Fitting a minibinder to a bacterial ABM enzyme

The starting design is a 91-residue minibinder that lays a beta sheet across a helical face of its target, a bacterial enzyme of the antibiotic biosynthesis monooxygenase (ABM) superfamily. All structures and effects on binding here are a model's predictions, not measurements.

Target: MAVIYEVSLSVDRAIEAEYRAWLDEHIRAMRALPGFTSAVLYDVLDPPPPAGQFAICVRYRVLDQAALETYLREHAPRMRAEGERRFAGRFRASRRVLRSIAAH

Starting binder: MKIIDEANGNDLIAEVDSLEELKKIIKEYLDKGYNVAIAKYRDRLSSGTYLYTLIAVIRKDGKVVAIIYTGTEEPKSIEVNGIKFELEVVN

Co-folded model of the target and the binder:
């Protein structure tokens, strides 16, 4: 059963252009992973982020929880290390894993 | 130690096999006067167990010069050179 891997980000506004360009490339790399079938990038309109920051959210559709778990074991450490290499101290992240149980 | 990317000359990103190896490398950088900060990531697996990743961010003069990381069991803190790192989950 498909899951949504949601990454919420609050990022220093001073690096907005660089971060957004990097994030596009990062999302493409994530989309190339087994079972990552789509991604939607959002600006967060409400609640507002802390002063001096902007807020965005990425929702990845993943084929199933097993595919997400493979990513977490085999790829996430490297992907996160690459993000820290470029932007450590300039962003805050939170993550949720969601499963659809109904559509209305 | 597995070196993944040493592009840009002085930058490196490397995976190590254990917390003990990570601590040894952190000690070496601290002894040379580098700044070290550690990010902890936690993910819950379908089994109900947790996967942790520690990422040491090494800086000199405010510039990141190395990233060293490992998967590990849950450490609540680590101590190197008498410095205790209180590890908060960043995700």
């Amino acid at each position: 059963m498909a899951v949504i891997y949601e990454v919420s980000l609050s990022v220093d506004r001073a690096i907005e252009a660089e971060y957004r360009a990097w994030l596009d490339e990062h999302i493409r790399a994530m989309r190339a992973l087994p079972g990552f079938t789509s991604a939607v990038l959002y600006d967060v309109l409400d609640p507002p982020p802390p002063a001096g920051q902007f807020a965005i959210c990425v929702r990845y559709r993943v084929l199933d929880q097993a595919a997400l778990e493979t990513y977490l074991r085999e790829h996430a450490p490297r992907m996160r290390a690459e993000g820290e290499r470029r932007f450590a101290g300039r962003f805050r992240a939170s993550r949720r894993v969601l499963r659809s149980i109904a559509a209305h | 130690m597995k070196i993944i990317d040493e592009a840009n000359g002085n930058d490196l990103i490397a995976e190590v096999d254990s917390l003990e190896e990570l601590k040894k490398i952190i000690k070496e950088y601290l002894d040379k006067g580098y700044n070290v900060a550690i990010a902890k990531y936690r993910d819950r697996l379908s089994s109900g167990t947790y996967l942790y990743t520690l990422i040491a961010v090494i800086r000199k003069d405010g510039k990141v010069v190395a990233i060293i990381y490992t998967g590990t069991e849950e450490p609540k803190s680590i101590e190197v050179n008498g410095i205790k790192f209180e590890l908060e989950v960043v995700n």

In the middle of the sheet, binder residues I13, Y41, I55 and I67 cover the target's A81 and the neighboring R80, E82, E84 and R85. To one side, the binder's L45 and L51 rest against the target's E69, L72 and R73. Salt bridges link binder D43 to target R80, and binder D5 and D11 to target R85. Each trial mutates the current lead, initially this design.

Trial 1 combines Y41K, I67D and N91E, and predicted binding is sharply reduced. The model cannot place the binder with confidence. In the lead, Y41 lies against the target's R80 and hydrogen bonds to its E84, I67 covers target A81, and N91 touches target R95. Putting charges where a ring and a hydrophobic side chain sat plausibly spoils the packing.

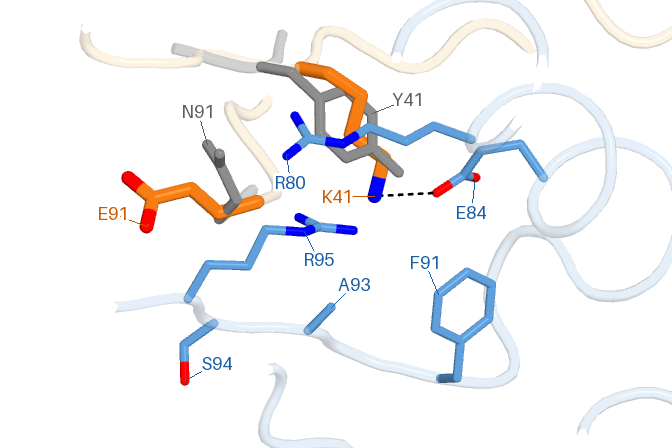
Y41K and N91E near target R80, E84 and R95, with old side chains gray, new ones orange and target residues blue. Here and below, any dashes link polar atoms that lie close in one sampled model; only those that persist from model to model count as bonds in the text.

With D43P, Y69L and V90F in trial 2, predicted binding is essentially unchanged, and the lead stays. Proline gives up the salt bridge to target R80 but still touches target L72. Leucine loses Y69's contacts with target P77, R78 and A81, while position 90 only grazes the target either way. The lost contacts may be dispensable, or offset by new packing such as binder Y41 against target R95.

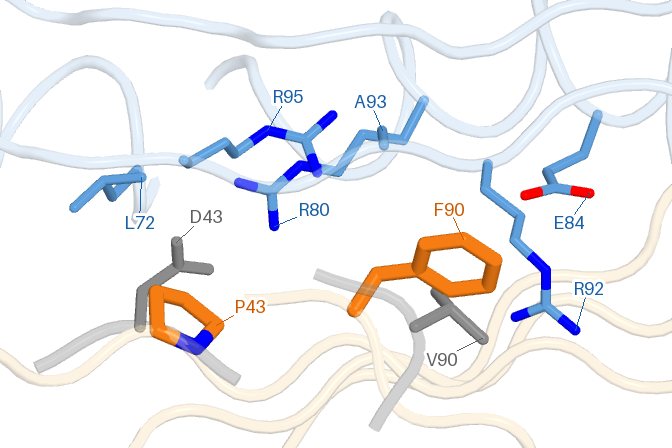
D43P and V90F beside target L72, R80 and A93.

Trial 3 makes E6K, T49S and K76N, and comes out ahead in the prediction, becoming the current lead. None of these positions holds a steady contact with the target, before or after. Binder Y41 and N91 gain interactions with target R95, but the contacts do not explain how the mutations bring that about.

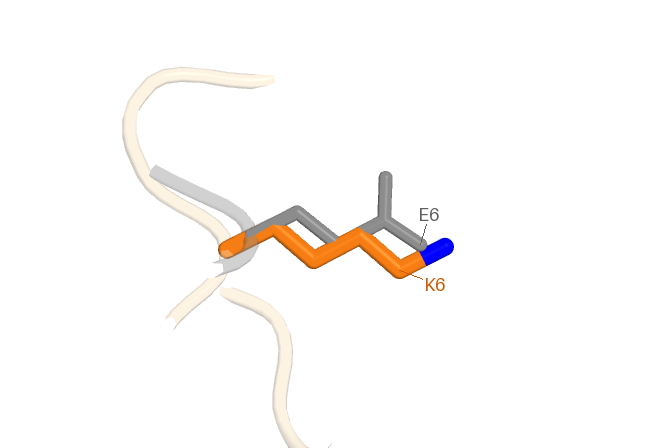
E6K, with no target residue close enough to draw.

Trial 4 pairs L51Y with Y69N, and predicted binding is much weaker. L51, on the fourth strand, fits against target L72 and R73, whereas tyrosine only brushes L72. Asparagine keeps just target P77 from Y69's patch, and binder D5 loses its salt bridge. Since Y69L was tolerated, the bulky ring at 51 or the new polarity at 69 seems a likelier cause than the missing Y69 contacts.

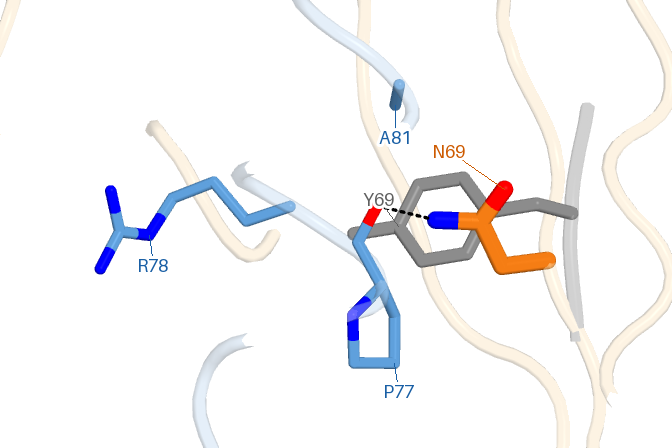
Y69N beside target P77, R78 and A81.

In trial 5, Y41Q, I67E and N91D are predicted to diminish binding greatly, leaving no reliable pose. Glutamine can hydrogen bond, but lacks the flat face that Y41 presents to target R80, and N91's hydrogen bonds to target R95 can no longer be confirmed. An acid at 67 would also sit near the target's E84, where repulsion could contribute.

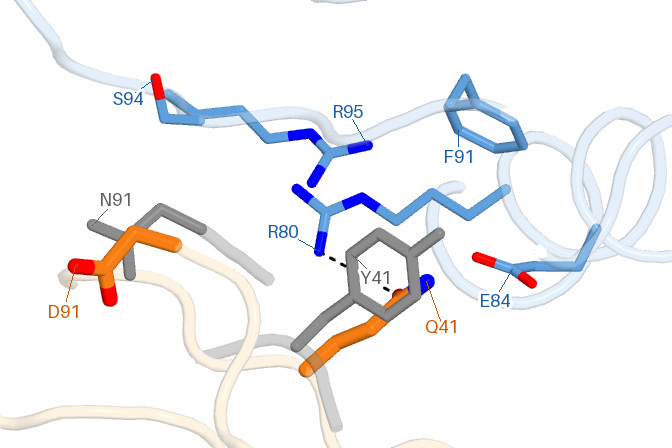
Y41Q and N91D among target R80, E84, S94 and R95.

Trial 6 brings D43K and L45S to the third strand and falls far behind in the prediction, with no dependable placement. Lysine puts a positive charge where aspartate paired with target R80, and serine removes most of the side chain that lay against target E69. Proline at 43 was tolerated, so repulsion or the loss of L45 explains more than the broken salt bridge does.

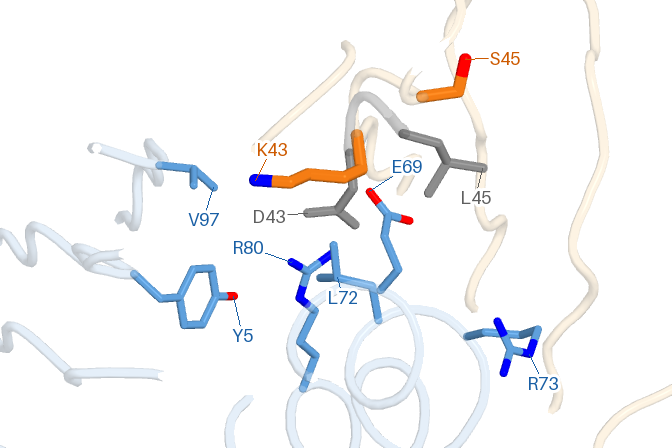
D43K and L45S near target E69, L72, R73 and R80.

For Y41R, L51A and T53P in trial 7, predicted binding is greatly reduced, and the pose is uncertain. The mutations place arginine next to target R80, shrink the leucine that met target L72, and replace the threonine touching target P77. Proline lacks a backbone NH, so it may also disrupt the binder's sheet.

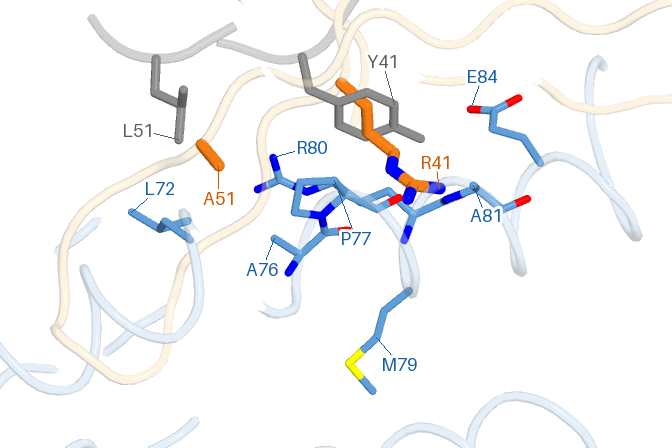
Y41R and L51A, overlaid on the lead's pose, near target L72, R80 and E84.

Trial 8 introduces D11Y, Y41F and I67L, which are predicted to diminish binding substantially. Leucine retains I67's partners, and phenylalanine still packs against target R80 and E84, but without the hydroxyl it cannot hydrogen bond to E84. Tyrosine at 11 touches target R85 with no charge to pair with it, and binder D5's salt bridge goes too. Packing alone appears to be a poor substitute for these polar links.

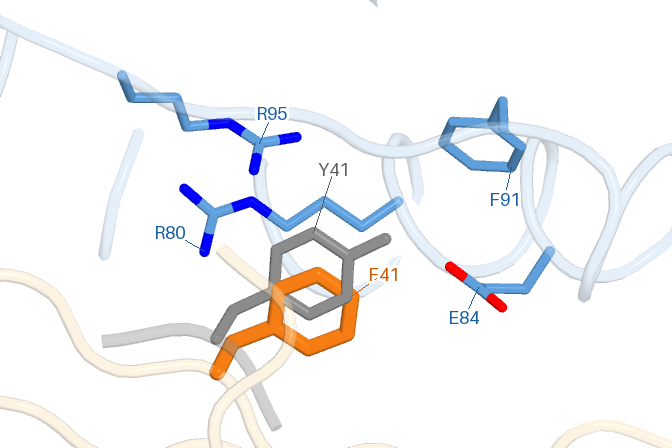
Y41F beside target R80, E84 and R95.

Predicted binding is reduced by trial 9's I4V, L45T and E73Q. The smaller side chains at 4 and 45 still reach target R78 and E69, respectively, and binder position 73 stays out of contact. Binder N91 loses a hydrogen bond to target R95. Thinner hydrophobic cover may matter, though the contacts offer little explanation.

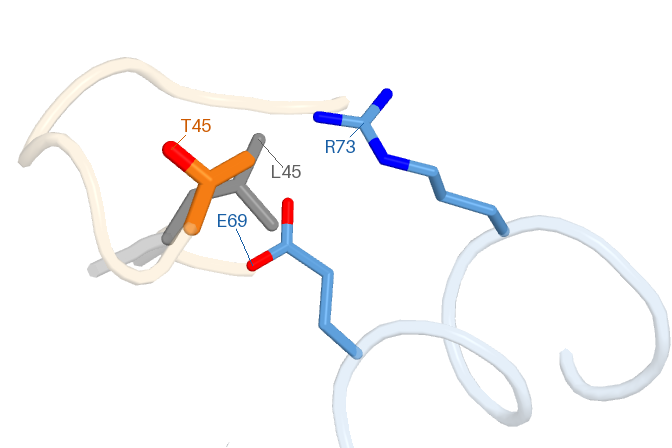
L45T next to target E69 and R73.

Trial 10 tries I4N, D11L and L45E, and predicted binding is far weaker. Asparagine lets go of target R78, while leucine at 11 trades a salt bridge with target R85 for simple packing. Glutamate at 45 gains a salt bridge to target R73 but also sits close to the target's negative E69, which probably undercuts the benefit.

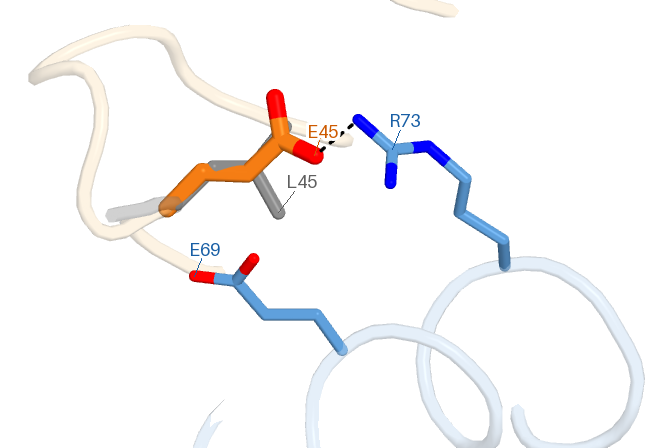
L45E with target E69 and R73.

Y41H, L45S and Y69D make up trial 11, which lands well behind in the prediction and yields no trustworthy pose. Histidine is a ring, but may be too short to reproduce Y41's hydrogen bond to target E84. Serine and aspartate also strip away nonpolar surface that faced target E69 and P77, so any of these changes could be responsible.

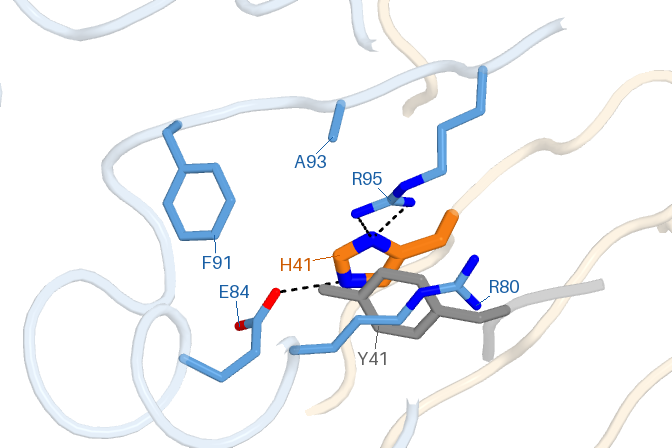
Y41H near target R80, E84 and R95.

In trial 12, I13V and L45E leave predicted binding much reduced. I13, on the second strand, nestles against target A81 and E82, while valine, one carbon smaller, makes only glancing contact. Glutamate at 45 again pairs with target R73 instead of packing on E69. That salt bridge apparently cannot make up for the looser fit.

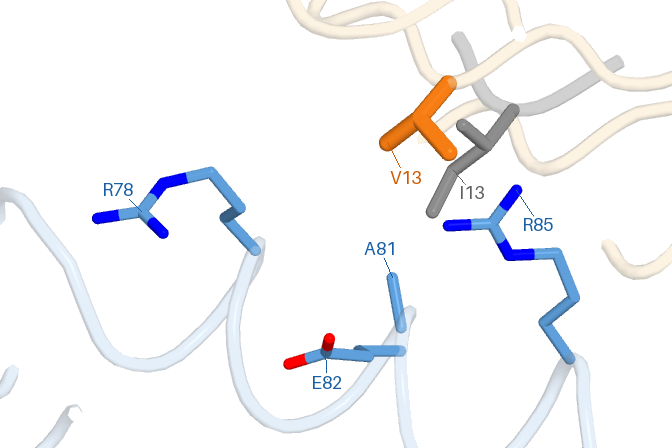
I13V facing target A81, E82 and R85.

Trial 13 combines R42E with V64S. Predicted binding is improved, and this becomes the current lead. Position 42 has no steady target contact in either form. On the fifth strand, V64 only skimmed target R85, whereas serine hydrogen bonds to its backbone. Binder R59 shifts its hydrogen bonding from target A88 toward R85, and binder V57 packs more widely, although D5's salt bridge disappears. Serine plausibly suits the exposed backbone at this helix end, but R42E may contribute too.

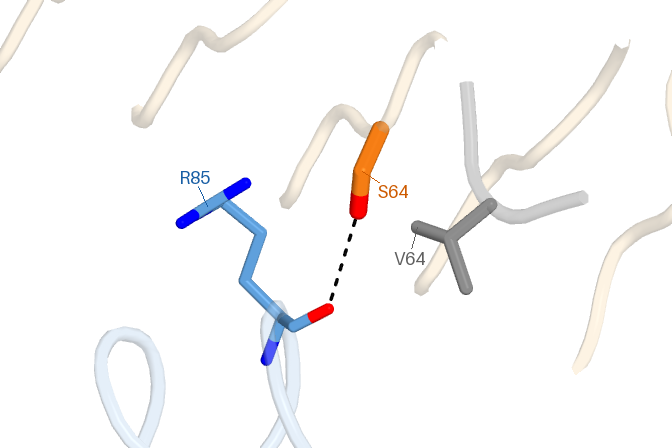
V64S beside target R85.

With I13V, L45I and I55K, trial 14 comes out far behind in the prediction, and the model settles on no convincing pose. Alongside the shorter residue at 13 and the reshaped one at 45, lysine replaces the isoleucine covering target R80, A81 and E84. Burying a charge in the center of the interface is likely to be costly.

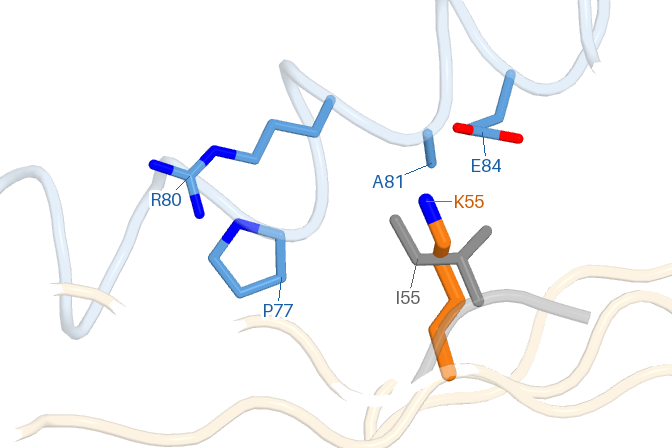
I55K among target P77, R80, A81 and E84.

Trial 15 makes D11E and S64A, and predicted binding is markedly weaker. Glutamate preserves both the packing and the salt bridge with target R85. Alanine loses serine's hydrogen bond to that residue's backbone, and binder V57 and A66 lose their contact with it too. This supports a role for the hydroxyl at 64, though the longer acid at 11 is not ruled out.

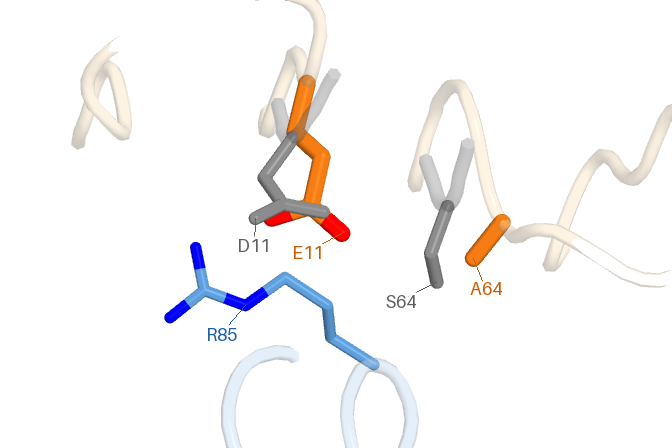
D11E and S64A around target R85.

After A39H, L51I and R59E in trial 16, predicted binding is about the same, so the lead is kept. Histidine touches target E84 as alanine did, and isoleucine contacts target L72 as well as R73. Glutamate abandons R59's hydrogen bonds to the backbone of target E84, R85 and R86. Binder S64 gains a hydrogen bond to target R85, which may compensate.

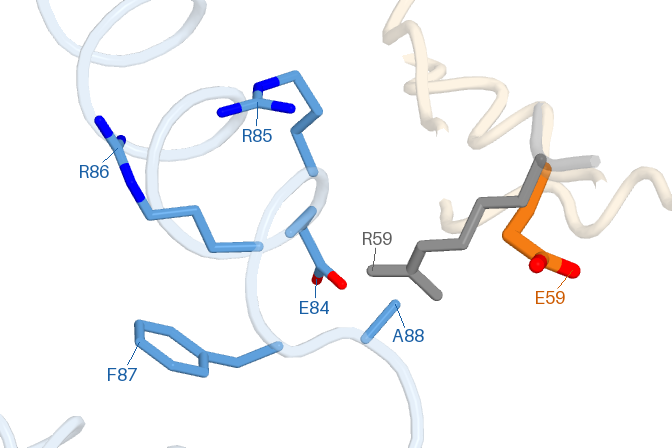
R59E near target E84, R85 and R86.

The best design is the one from trial 13, carrying E6K, T49S, K76N, R42E and V64S. Its interface is modeled with confidence, and its predicted binding is much stronger than that of the starting design.

Final binder: MKIIDKANGNDLIAEVDSLEELKKIIKEYLDKGYNVAIAKYEDRLSSGSYLYTLIAVIRKDGKSVAIIYTGTEEPNSIEVNGIKFELEVVN

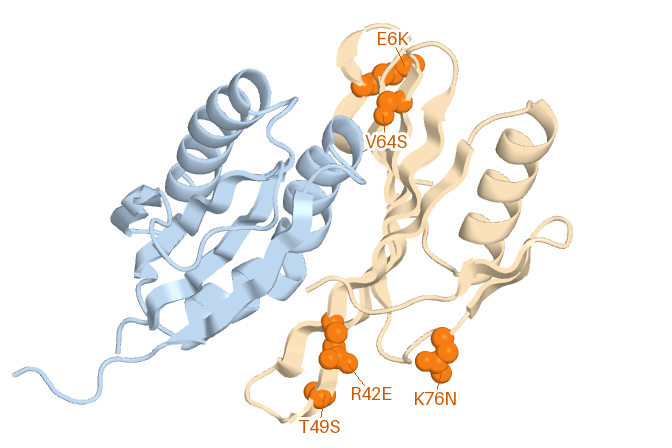
The final complex, with the target pale blue, the binder pale orange and side chains that differ from the start as orange spheres.

Because mutations came in groups, the lessons for single positions are inferences. The predictions favor a hydrophobic center, with isoleucines at binder positions 13 and 55 over target A81 and an uncharged residue at 67. They favor tyrosine at 41, offering a ring to target R80 and a hydroxyl to E84. Around target R85, they prefer aspartate at 11 for the side chain and serine at 64 for the backbone. Toward target E69, L72 and R73, they favor leucine at 45 and leucine or isoleucine at 51. Binder positions 43, 59 and 69 look more flexible. The changes to avoid are charges in the central patch, a positive residue facing target R80, and trading close packing or an existing hydrogen bond for a salt bridge at the rim.